# Designing a nanobody against a DUF4375 domain-containing protein

The target was a DUF4375 domain-containing protein from Micromonosporaceae, possibly a single domain of it.

Target sequence: MYEPDKSRTLEEIEDDYWGEPPTDATRLISTAYALHKQPIGALGVEGLRLLISQQIGLEALVPVALDQIERDPLAEGDFYPGDLLDALMRRVPESHWQAHEDQRARVRTVAESLDPEETFDLLYARATEFLSR

Starting nanobody, numbered sequentially along the chain: DVQLQESGGGSVQAGGSLTLSCTASGLVFRIGAMGWYRQAPGKERELIATIVSGDYAYYKDSVQGRFIITRDNTGDNTKSTVTLQMNRLKPEDTAVYYCNTQERRTFKKTWGQGTRVTVSS

All the structures and outcomes described here were computed, and none was measured in an experiment.

## Round 1: K109D

Binding of the K109D variant was predicted to be weaker than that of the starting design. K109, in CDR3, had formed a salt bridge with the target's D121, and aspartate replaced that attraction with two negative charges side by side. New contacts appeared elsewhere, including a salt bridge from the binder's R105 to the target's E76, but they apparently could not offset the repulsion. The starting design remained the current lead.

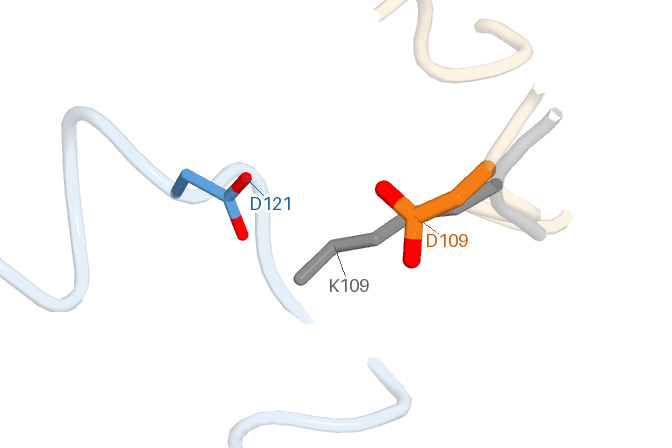
K109D beside the target's D121, with the old side chain in gray, the new one in orange and target residues in blue. The close-ups each come from a single predicted structure, whose polar contacts are dashed; the description keeps to bonds found in a majority of the models.

## Round 2: T50I and F107S

The prediction for T50I with F107S was a setback. In CDR2, isoleucine kept the contact that T50 had made with the target's L122 and also reached D121. In CDR3, the F107 ring had lain against the target's L74, P81, E118, T119 and F120, whereas serine met only E118 and F120.

Hydrogen bonds shifted too. The binder's Q102 lost its bond to the target's T119 backbone, A57 lost its backbone bond to the target's R126, and Y56 switched from the target's R49 to R126. Removing the ring seemed the likelier cause, though neither mutation was tested alone, and both were dropped.

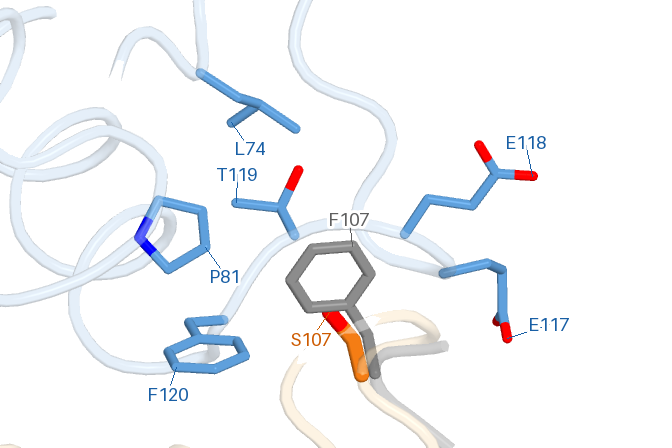
F107S with the target's L74, P81 and E117 through F120.

## Round 3: G32P, V52T, Y58H and F107W

In the variant carrying G32P, V52T, Y58H and F107W, predicted recognition of the target was far poorer. The complex could not be modelled reliably, so there were no new contacts to read. Beforehand, G32 in CDR1 had grazed the target's F120, while V52 and Y58 in CDR2 had rested on its Y80 and A125. Proline restricts a backbone that glycine leaves flexible, and tryptophan may have been too bulky for the space F107 filled, but any of the four could have been responsible. None was kept.

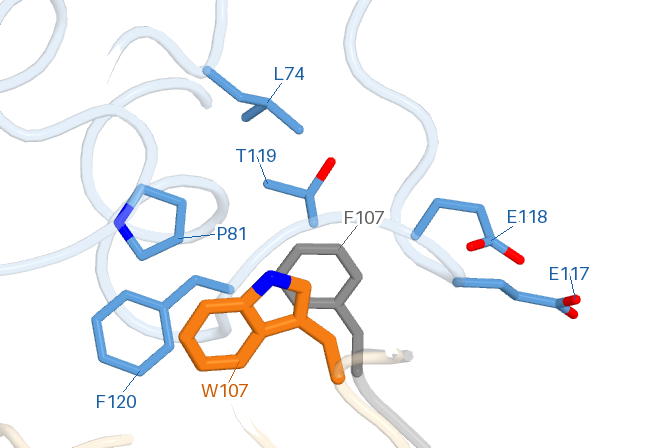
F107W shown with target residues L74, P81 and E117 through F120.

## Round 4: Y56G and F107V

For Y56G with F107V, computed binding fell below that of the current lead. Y56, in CDR2, had hydrogen-bonded to the target's R49 and leaned on its F79 and Y80. Glycine gave all of that up and only brushed L122. Valine at 107 still met the target's E118, T119 and F120 but fell short of L74 and P81, and the binder's Q102 again lost its bond to the T119 backbone. A hydrophobic side chain may not have been enough without the reach of a ring, although the cost could not be divided between the mutations. Both were discarded.

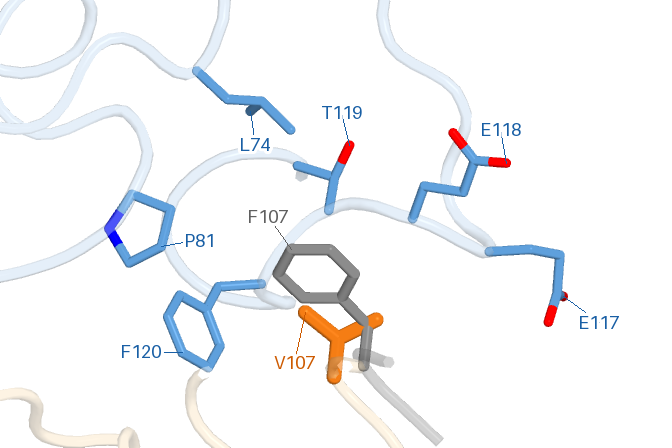
F107V and the target's L74, P81 and E117 through F120.

## Round 5: G32I, Y58R, Q102F and R104Y

Together, G32I, Y58R, Q102F and R104Y amounted to a large predicted setback, and no dependable binding geometry emerged. In CDR3, Q102 had hydrogen-bonded to the backbone of the target's T119 and D121, which a phenylalanine side chain cannot do. Tyrosine at 104 removed the charge behind a salt bridge to the target's E76. The variant also added bulk at 32 and put a flexible, charged chain in place of the ring at 58. With so many plausible causes none could be singled out, and the current lead stood.

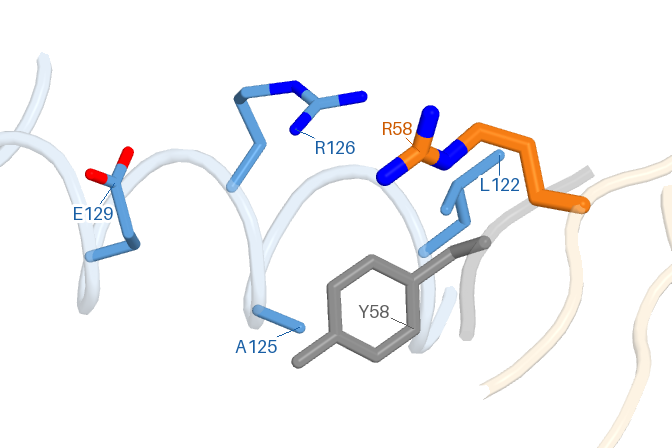
Y58R with the target's L122, A125, R126 and E129.

## Round 6: Y56T

In the Y56T variant, modelled recognition of the target was better. Threonine lost the tyrosine's hydrogen bond to the target's R49 and its contact with F79, but stayed against Y80, and the binder's V52 gained a contact with the target's L122. The contacts alone did not explain the gain, since V52 had done the same in rounds 1 and 4. Perhaps a compact side chain let CDR2 settle more comfortably while still covering Y80, which glycine had not done. This variant became the current lead.

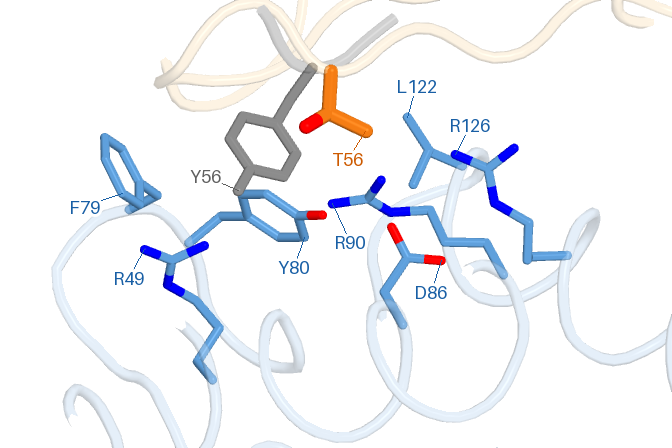
Y56T among target residues including R49, F79, Y80 and L122.

## Round 7: S53L and Q102H

Predicted binding for S53L with Q102H showed a loss relative to the current lead. Leucine at 53, in CDR2, stayed as peripheral to the target's F79 and Y80 as serine had been. Histidine at 102 lay against the target's F120 and D121 but made neither of glutamine's hydrogen bonds to the backbone. A flexible amide can both donate and accept, and the stiffer ring probably could not match its geometry. That was the most visible loss, though S53L may have contributed, and neither mutation was retained.

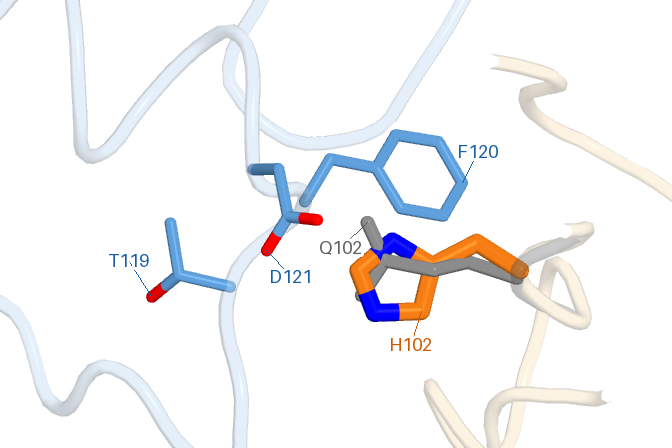
Q102H beside the target's T119, F120 and D121.

## Round 8: A57L

A57L came out as a setback in the prediction. This CDR2 residue hydrogen-bonded to the target's R126 through its own backbone, and the bond survived with leucine, so the contacts gave no reason for the decline. The longer hydrophobic side chain found no new partner and may have been awkward to accommodate. Alanine stayed.

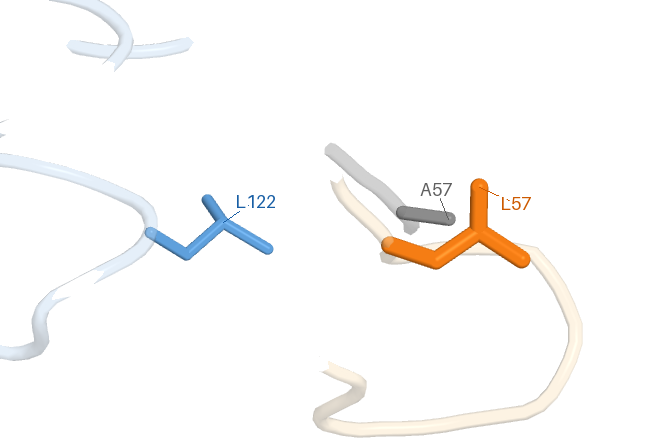
A57L and the target's L122.

## Round 9: A33S and T50N

With A33S and T50N, predicted recognition of the target was essentially intact. Serine at 33, in CDR1, sat against the target's F120 as alanine had, and asparagine at 50 kept the contact with its L122. The binder's T56 also picked up the target's R90. Both positions seemed to tolerate modest polar side chains, but neither new group formed a hydrogen bond to the target. The current lead was unchanged.

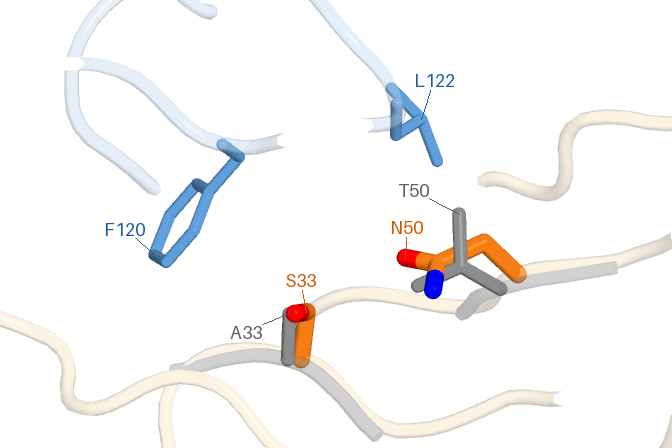
A33S and T50N with the target's F120 and L122.

## Round 10: Y58W and E103D

For Y58W with E103D, the computed result was a gain in binding over the current lead. Y58 had covered the target's L122 and A125. Tryptophan held those, extended along the helix to R126 and E129, and hydrogen-bonded to E129. An indole suits such a surface, offering a broad face to the aliphatic parts of side chains and an NH to a carboxylate.

Position 103, in CDR3, only skimmed the target's F120 before and after, so tryptophan was the likelier source of the gain, though it was not isolated. Both mutations were carried forward, even with the binder's D61 now close to the like-charged E129 of the target.

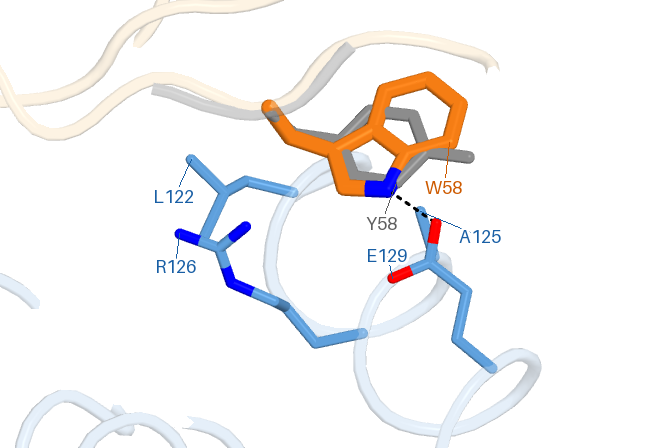
Y58W alongside the target's L122, A125, R126 and E129.

## Round 11: F107D

F107D was a large predicted setback. Aspartate retained the target's E118 and F120 but lost L74, P81 and T119, and the binder's Q102 once more lost its bond to the T119 backbone. As a lone mutation, this showed directly that the position mattered. A short acid was presumably a poor match for a partly hydrophobic surface bordered by glutamates. Serine, valine and aspartate had all coincided with loss of the same Q102 bond, suggesting that the ring also helped hold CDR3 in place. F107 was kept.

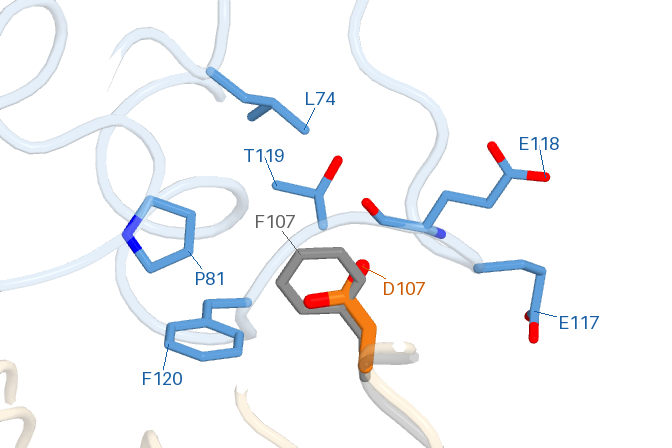
F107D with the target's L74, P81 and E117 through F120.

## Round 12: G32P, Y59M, Q102R and F107Q

In the variant combining G32P, Y59M, Q102R and F107Q, modelled recognition was far poorer, and the nanobody could not be placed with any certainty. Y59, in CDR2, had been only marginally in touch with the target's E129. Replacing both Q102 and F107, however, removed the amide and the ring that had gripped the target loop around T119. That was a plausible cause, although G32P had also been present in the poorly defined complex of round 3. All four were dropped.

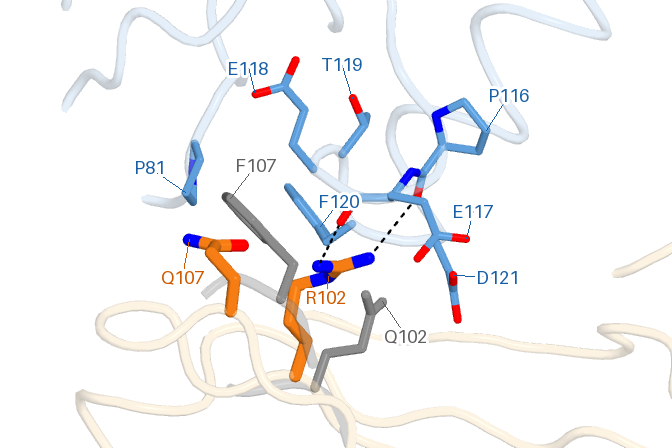
Q102R and F107Q with the target's P81 and P116 through D121.

## Round 13: A57T

Predicted binding of the A57T variant was about level with the current lead. The backbone hydrogen bond to the target's R126 persisted, and no contact was added. Taken with A57L, this suggested that the position had room for a small side chain but was less suited to leucine. The mutation was not adopted in this round.

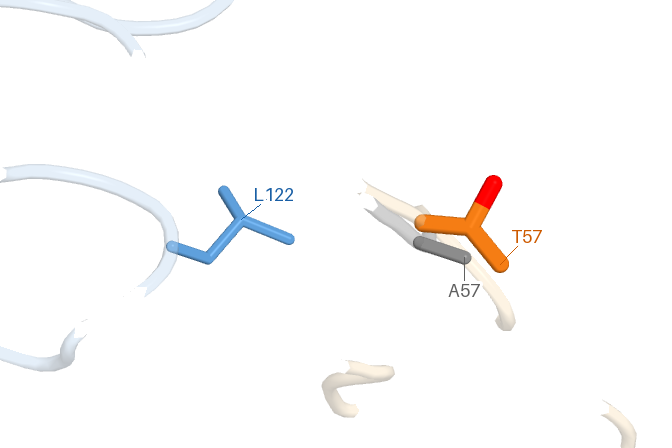
A57T shown with the target's L122.

## Round 14: R30K, S53P, A57T and N100F

The combination of R30K, S53P, A57T and N100F was a predicted improvement. Position 30, in CDR1, had no lasting contact with the target either way. P53 remained at the fringe of the target's F79 and Y80, F100 in CDR3 at the fringe of its D121, and T57 kept the backbone bond to its R126. The only addition was a contact between the binder's Q102 and the target's D121, which hardly accounted for the gain.

Proline may have stiffened CDR2, or phenylalanine may have supported CDR3. A57T had been neutral alone, but no single mutation could be credited. All four entered the current lead.

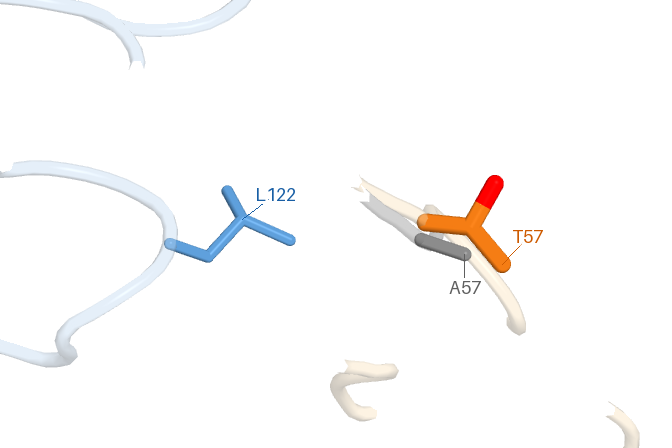
A57T in the four-mutation variant, with the target's L122.

## Round 15: V52T and W58Y

With V52T and W58Y, computed binding dropped far below that of the current lead. V52 had nestled against the target's Y80, F120 and L122, whereas threonine, similar in shape but polar, kept only Y80. Tyrosine at 58 retreated to the target's L122 and A125, giving up R126, E129 and the hydrogen bond. The binder's R104 regained its salt bridge to the target's E76, and the like-charge pairing of D61 disappeared, but these evidently did not compensate. Both mutations thinned the interface, so either or both could have caused the drop, and neither was kept.

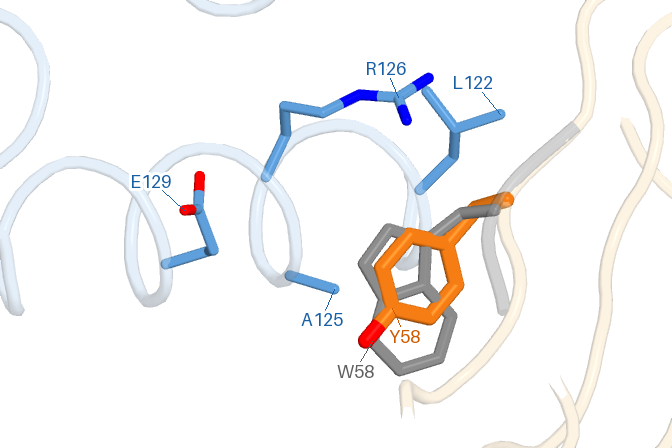
W58Y beside the target's L122, A125, R126 and E129.

## What the target wants from a binder

The best design came from round 14 and carried R30K, S53P, Y56T, A57T, Y58W, N100F and E103D. It was predicted to bind far better than the start, with a confidently modelled interface.

Final sequence: DVQLQESGGGSVQAGGSLTLSCTASGLVFKIGAMGWYRQAPGKERELIATIVPGDTTWYKDSVQGRFIITRDNTGDNTKSTVTLQMNRLKPEDTAVYYCFTQDRRTFKKTWGQGTRVTVSS

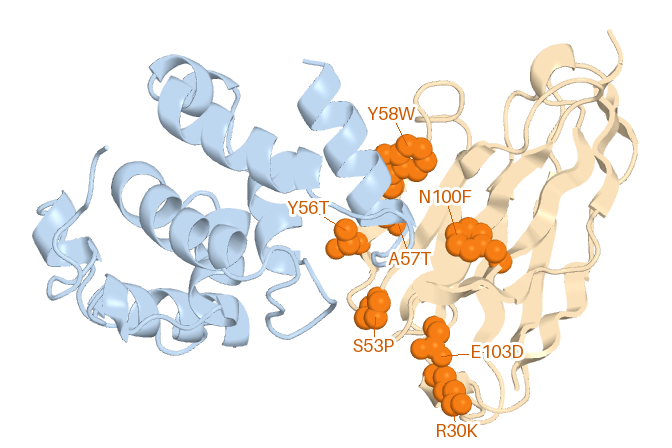
The final complex, with the target in pale blue, the binder in pale orange and the side chains that differ from the start as orange spheres.

The predictions favored a binder that gripped the target's loop at E118 to F120 and the helix that followed. In CDR3, that meant phenylalanine at 107, reaching the target's L74 and P81, and glutamine at 102, bonding to the target's backbone. It also meant a positive charge at 109 facing the target's D121, which the framework residues Y37 and L47 contacted too.

In CDR2, the favored design had hydrophobic valine at 52 against the target's Y80, F120 and L122, compact threonine at 56, a small residue at 57 with its backbone bonded to the target's R126, and tryptophan at 58 stretching to its E129. Binder positions 33 and 50 tolerated modest polar side chains.

The predictions argued against an acid at 107 or 109 and against leucine at 57. They also disfavored replacing G32, V52 or Q102, although those mutations were only ever tried alongside others.